# Nanobody design against a MIP18 family-like protein

The target is a bacterial MIP18 family-like domain-containing protein.

Target sequence: MLERVYDALRLVIDPEIGLDIVTLGLVYDVTLDGDAADITFSLTTRGCPMEHAIRGGILQAVSQVEGVNTVRPHLVWDPAWHPGMVEPGYL

Starting nanobody, numbered sequentially: QVQLQESGGGLVQAGGSLRLSCAASGSTLHIFAMGWYRQAPGKQRELLASILESLRPYYADSVKDRFTISRDNAKNTVYLQINSLKPEDTAVYYCNSLAVSRDGRLYAYWGQGTQVTVSS

Predicted structure:
Amino acid sequence: MLERVYDALRLVIDPEIGLDIVTLGLVYDVTLDGDAADITFSLTTRGCPMEHAIRGGILQAVSQVEGVNTVRPHLVWDPAWHPGMVEPGYL
Amino acid sequence: QVQLQESGGGLVQAGGSLRLSCAASGSTLHIFAMGWYRQAPGKQRELLASILESLRPYYADSVKDRFTISRDNAKNTVYLQINSLKPEDTAVYYCNSLAVSRDGRLYAYWGQGTQVTVSS
Repeated sequence: MLERVYDALRLVIDPEIGLDIVTLGLVYDVTLDGDAADITFSLTTRGCPMEHAIRGGILQAVSQVEGVNTVRPHLVWDPAWHPGMVEPGYL
Repeated sequence: QVQLQESGGGLVQAGGSLRLSCAASGSTLHIFAMGWYRQAPGKQRELLASILESLRPYYADSVKDRFTISRDNAKNTVYLQINSLKPEDTAVYYCNSLAVSRDGRLYAYWGQGTQVTVSS
């Protein structure tokens, strides 16, 4: 189930850069609590439009994963995102 | 496709300064970030500083009071001013760029590195 949640998160595109939030290193943590998915994430740019787009994308994509009934996105600013976080799990 | 050329390294006495330069050429890809890393023998490569196309910088805590990154978007060139150098700053310094294609693919490019040697 965790792998399927990460696959869903790869569908969420940062609209300013054009890369998915997993590749960009914007997904800091994913925790499964029964049928709930807690997703800790950050943004490359502060602002309501960016936050709304990414949060909404997470809700939409992860809610479609079989076995997930609750999606809880958690926006954090610490640690601050930087380009060195790109592809931390794929390089 | 993107080629990165570093310059400005060399031998310097402790307390001295150097200005590193890195020019990117050979591509029409959207370079959204450029940065500087270093690697000393037997150590892991570490991020020092990076800069977005918007010119917003990031610095590692270990260098934020001594190093300054800047970027000339018209020349696709990034600079690192390295001041108050210490012998522990001795390393190969690498330029890096991150680019994205129109279809959303990530490309990471690295220069060949430039040696910085700080003598006591």

All structures and binding effects here are predicted by computer, not measured in a lab.

## Target L19, H82 and their surroundings

Q: The nanobody's L106, in CDR3, rests against target L19, T23 and V86. What does L106I do?

A: The candidate scores far below the starting design, and no reliable binding pose emerges. Isoleucine is just as hydrophobic but branches nearer the backbone, so shape probably matters here.

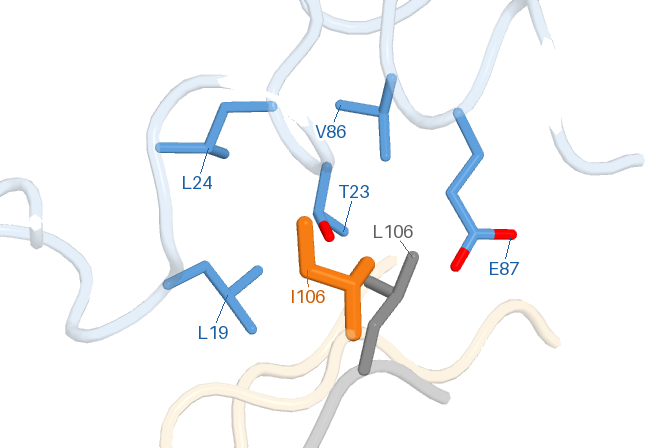
L106I laid onto the earlier pose near target L19, T23 and V86, with the old side chain gray, the new one orange and target residues blue. Here and below, any dashes link polar atoms that lie close in one sampled model; the text counts only contacts that most of the models share.

Q: In CDR2, Y58 leans on target H82. How does Y58G fare?

A: It is predicted to bind far worse, with no dependable pose. Glycine removes the aromatic ring, which likely supports the histidine.

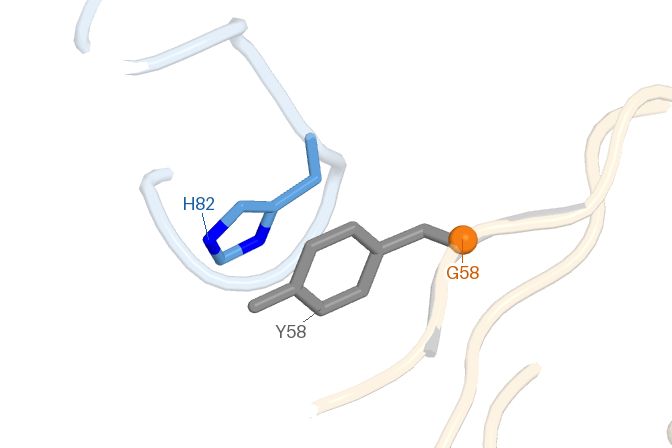
Y58G laid onto the earlier pose beside target H82.

Q: S50, also in CDR2, sits against target P83. What happens with S50G?

A: The modelled interaction gets much weaker, and the complex is uncertain. Losing even this small side chain may leave a gap or loosen the strand.

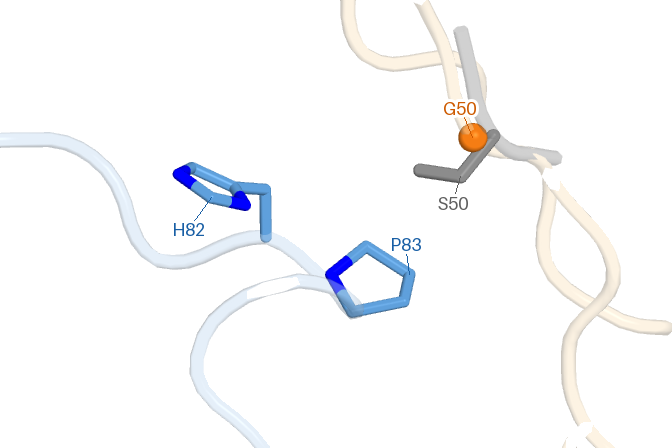
S50G near target H82 and P83.

Q: CDR2's R56 only grazes target T44 and T45. What about R56Q?

A: This change is predicted to boost binding, and the candidate becomes the current lead. Glutamine's amide hydrogen-bonds to the backbone of target T44, plausibly turning a loose contact into an anchor.

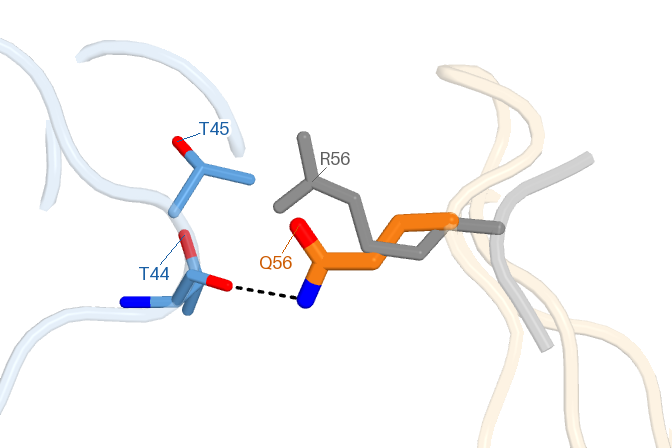
R56Q beside target T44 and T45.

## The hydrophobic patch and its rim

Q: CDR1's F32 covers target I17, L19 and L24. In CDR3, L98 meets target P83 and V86, while L106 now also reaches target Y90. How does F32W/L98M/L106I do?

A: It scores far below the current lead and cannot be placed reliably. L106I was already costly alone, so this says little about the other changes.

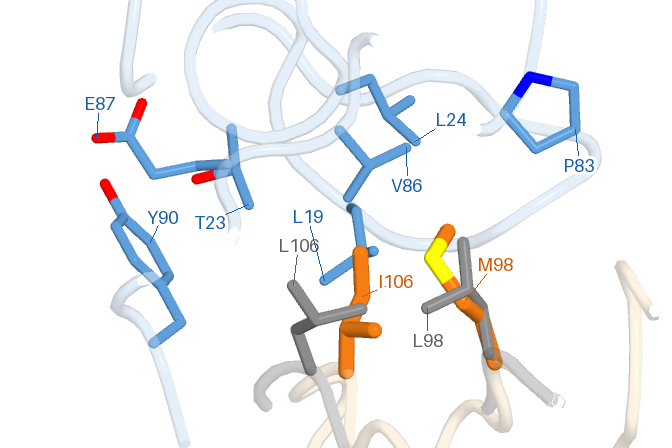
L106I and L98M laid onto the earlier pose near target L19, T23, P83 and V86.

Q: F32 lies on that same patch, Q56 bonds to target T44, Y58 meets target H82, and CDR3's A108 touches target L91. What comes of F32V/Q56T/Y58W/A108S?

A: Predicted binding drops sharply, leaving no trustworthy pose. Valine may cover too little of the patch, and threonine may fall short of target T44, but no change is isolated.

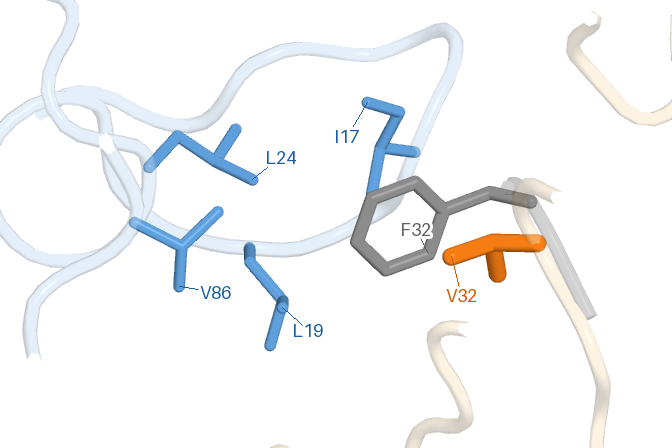
F32V near target I17, L19, L24 and V86.

Q: G104, in CDR3, skims target G18 and L19. What does G104R bring?

A: The modelled interaction gets stronger, making this the current lead. Arginine lies against target I13 and G18, although L106 loses touch with target Y90. The gain probably comes from the long side chain covering surface that glycine cannot reach.

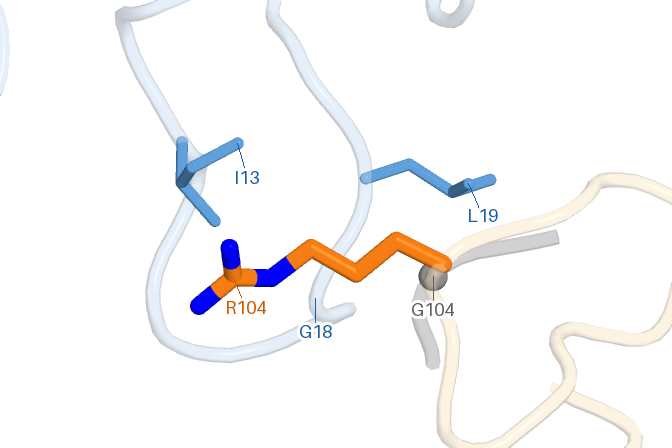
G104R near target I13, G18 and L19.

## Where the CDRs meet the target's loops

Q: CDR1's H30 brushes target E16 and I17. S50 touches target P83, Q56 bonds to target T44, and Y58 meets target H82. How does H30R/S50D/Q56R/Y58W compare?

A: It scores above the current lead and replaces it. R30 hydrogen-bonds to the backbone of target E16 and I17. D50 stays against target P83 and bonds to target H82 and the G84 backbone. The restored R56 now bonds to the backbone of target T44 and W81, while W58 keeps a ring against target H82. Elsewhere, L106 regains target Y90 and the nanobody's W110 meets target L91.

The added hydrogen bonds are a likely explanation, though no single change can take the credit. Arginine's new reach at 56 suggests that a residue's value depends on its neighbors.

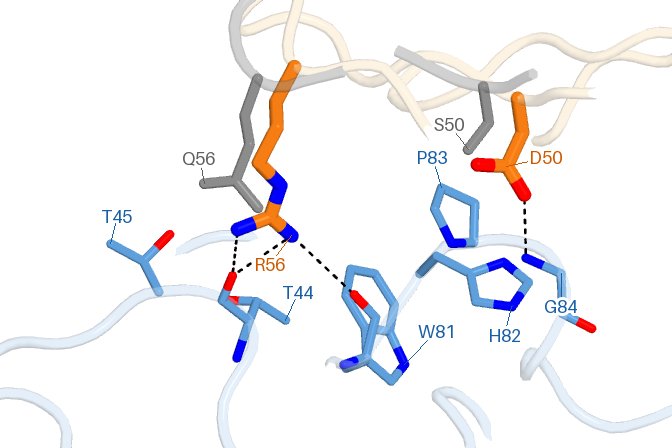
S50D and Q56R near target T44, W81, H82, P83 and G84.

Q: R30 and R56 bond to the target's backbone, while F32 and L106 share target L19. What is the effect of R30F/F32Y/R56K/L106V?

A: The set is predicted to diminish binding greatly, and no convincing pose is found. Phenylalanine cannot make arginine's side-chain hydrogen bonds, tyrosine brings a hydroxyl to a hydrophobic patch, lysine has fewer donors, and valine branches early like isoleucine. Any of these could contribute.

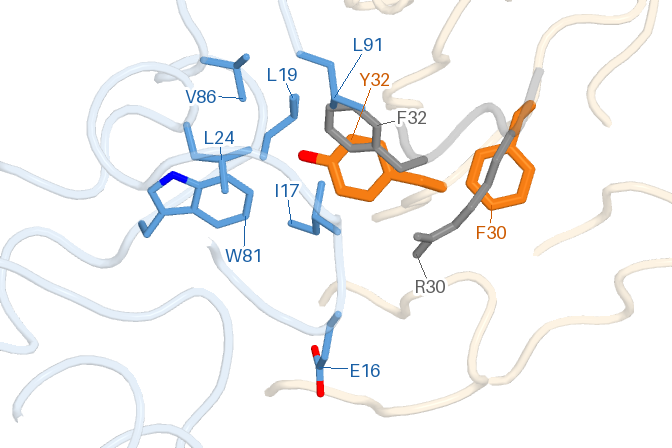
F32Y and R30F near target E16, I17, L19 and L24.

Q: D50 bonds to target H82 and G84. In CDR3, L98 contacts target P83 and V86, V100 touches target L19, and R104 covers target I13 and G18. Where does D50M/L98V/V100W/R104N land?

A: Far below the current lead, with its placement unresolved. Methionine gives up aspartate's hydrogen bonding while the other changes resize the CDR3 surface, so the cause may be shared.

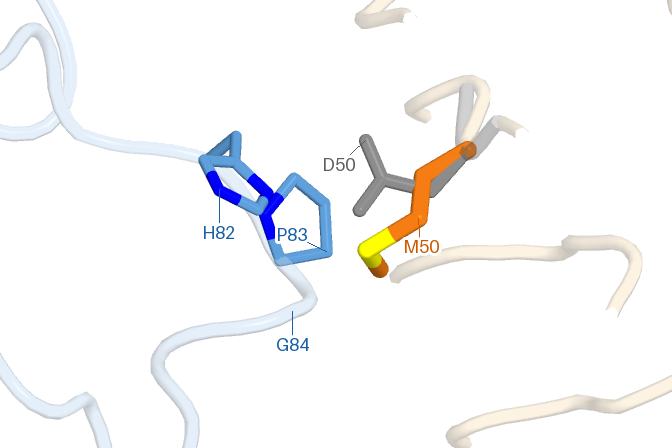
D50M laid onto the earlier pose near target H82, P83 and G84.

Q: In CDR2, L52 nestles against target W81 and P83, and L55 has no lasting target contact. A108 now only skims target Y90 and L91. What does L52I/L55G/A108S do?

A: It is predicted to bind better and becomes the current lead. I52 keeps the same partners, G55 stays clear of the target, and S108 grazes target Y90. R30 loses its bond to target I17, and W110 leaves target L91. These contacts don't explain the gain.

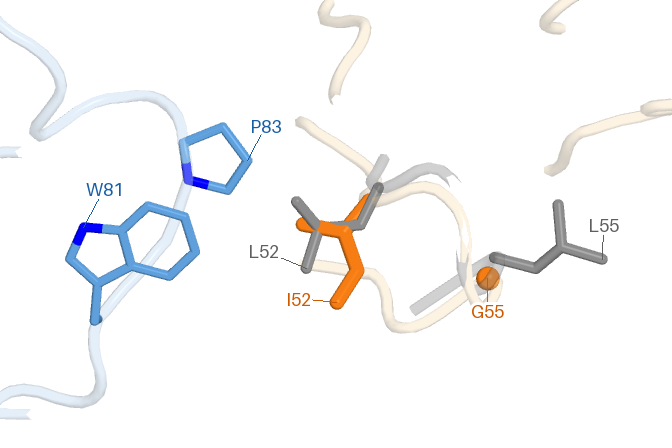
L52I and L55G with target W81 and P83.

## Around target P83

Q: CDR1's A33 sits against target P83. How does A33V fare?

A: The modelled interaction becomes far weaker, without a credible pose. Valine's extra methyl groups may crowd the rigid proline ring.

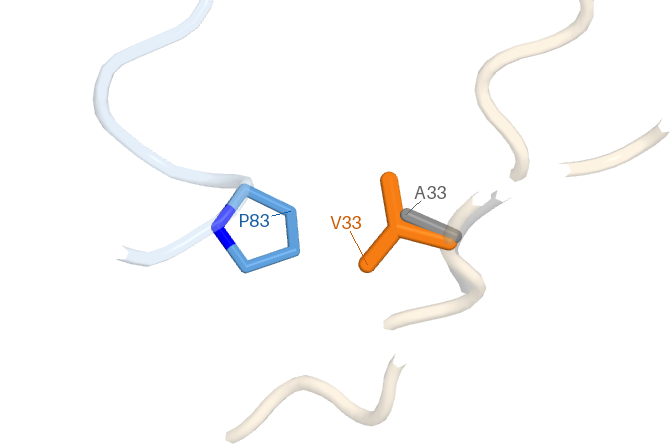
A33V laid onto the earlier pose beside target P83.

Q: CDR2's I51 has only marginal contact with target P83. What happens with I51M?

A: The candidate scores about level with the current lead, which stays. Methionine remains just as marginal, and R30 recovers its bond to target I17 with no clear benefit. This side chain probably contributes little directly to the interface.

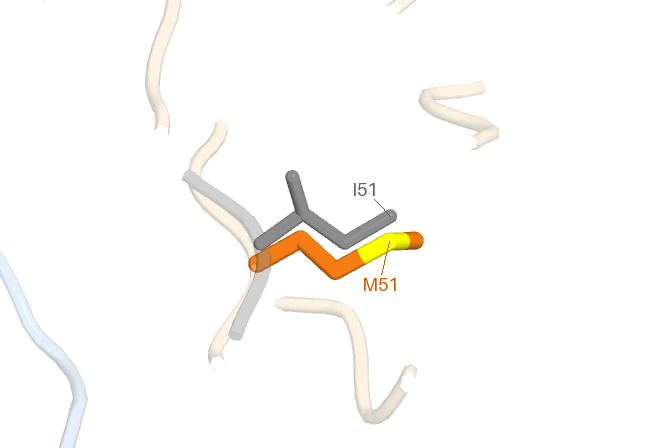
I51M, with no target residue close enough to be drawn.

Q: Back at A33, against target P83, what does A33W do?

A: It is predicted to bind far worse, and the pose is unreliable. Aromatic rings often stack well on proline, but there seems to be no room here.

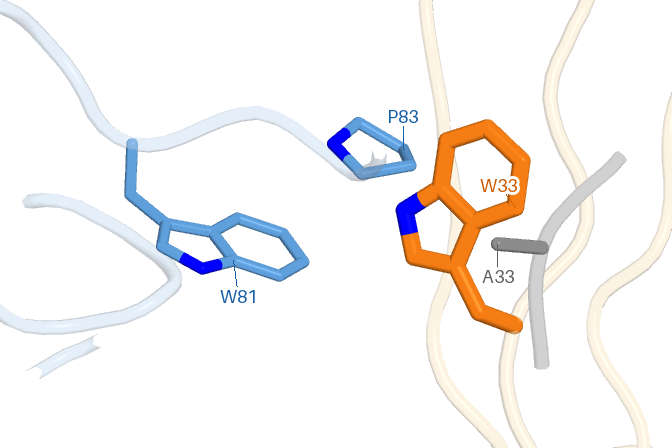
A33W near target W81 and P83.

Q: And A33L, at the same contact with target P83?

A: This scores far below the current lead, again with no settled pose. Three differently shaped, larger side chains give the same result, pointing to size as the limit.

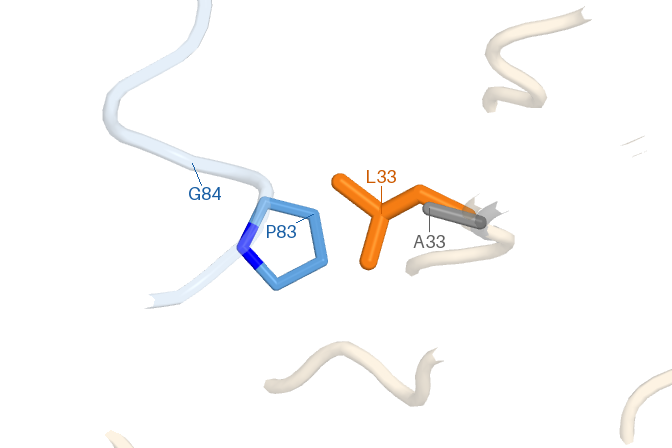
A33L laid onto the earlier pose near target P83 and G84.

Q: L98 spans target P83 and V86. What follows from L98G?

A: The change is predicted to diminish binding sharply. Glycine loses those contacts and only brushes target L91, while I52 slips off target W81. Removing leucine likely leaves a hollow and shifts the surrounding fit.

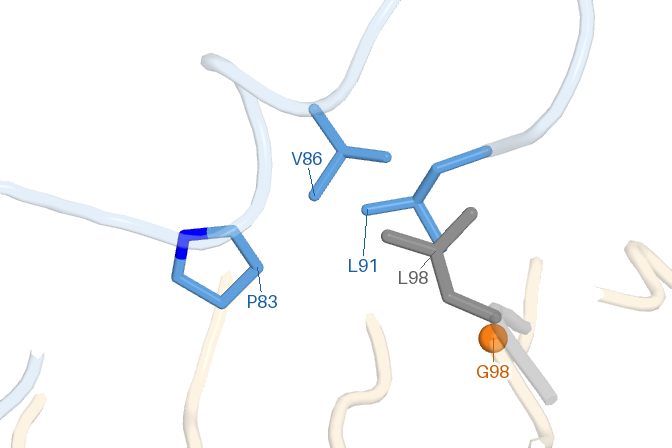
L98G near target P83, V86 and L91.

Q: R30 bonds to target E16, D50 bonds to target H82 and G84 while touching P83, and I51 grazes target P83. How does R30Y/D50W/I51Y compare?

A: The modelled interaction gets much weaker. Y30 only skims target E16 and I17, W50 keeps just the target P83 contact, and Y51 makes no steady contact. R56 also loses its backbone bonds, and L106 leaves target T23. The bulky rings probably disrupt the polar network, though their effects cannot be separated.

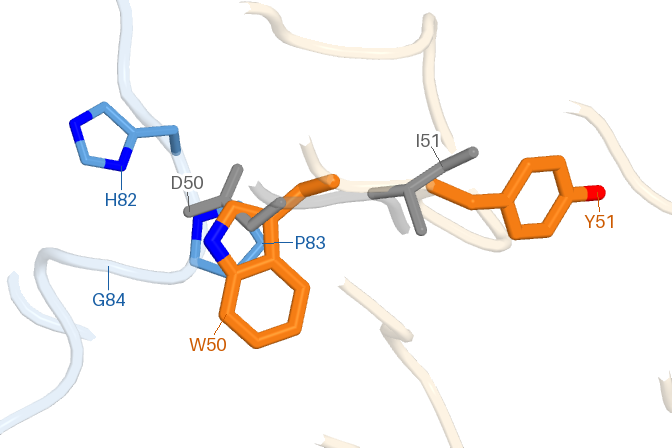
D50W and I51Y near target H82, P83 and G84.

## The interface as a whole

The best design carries H30R/S50D/L52I/L55G/Y58W/G104R/A108S, with position 56 back at arginine. It is predicted to bind far better than the start, and its interface is modelled with confidence.

Final nanobody: QVQLQESGGGLVQAGGSLRLSCAASGSTLRIFAMGWYRQAPGKQRELLADIIESGRPWYADSVKDRFTISRDNAKNTVYLQINSLKPEDTAVYYCNSLAVSRDRRLYSYWGQGTQVTVSS

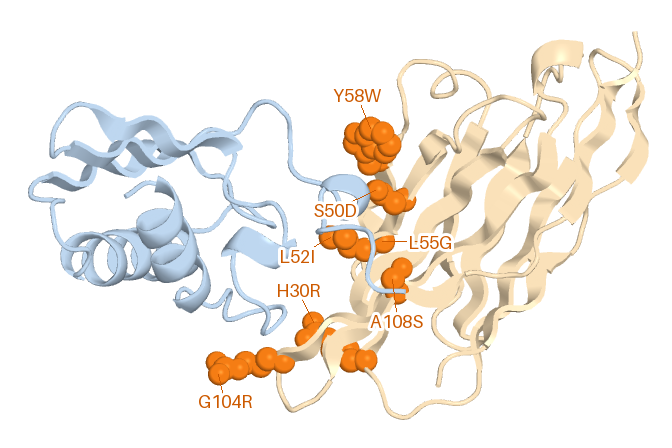
The final complex, with the target pale blue, the binder pale orange and side chains that differ from the start as orange spheres.

The predictions favor close hydrophobic packing on two parts of this target. Around target L19, the nanobody uses F32, V100 and L106, with R104 extending coverage to target I13 and G18. Around target H82 and P83, they favor tiny A33, leucine at 98, an aliphatic side chain at 52 and an aromatic ring at 58.

They also favor polar side chains that reach the target's backbone: R30 to target E16, D50 to target G84 as well as H82, and R56 to target T44 and W81. These arrived together, so their individual worth is uncertain.

The clearest things to avoid, by these predictions, are anything larger than alanine at 33, glycine at 50, 58 or 98, and isoleucine at 106. Replacing F32 or putting a bulky hydrophobic residue at 50 also looks risky, though that evidence comes only from combined changes.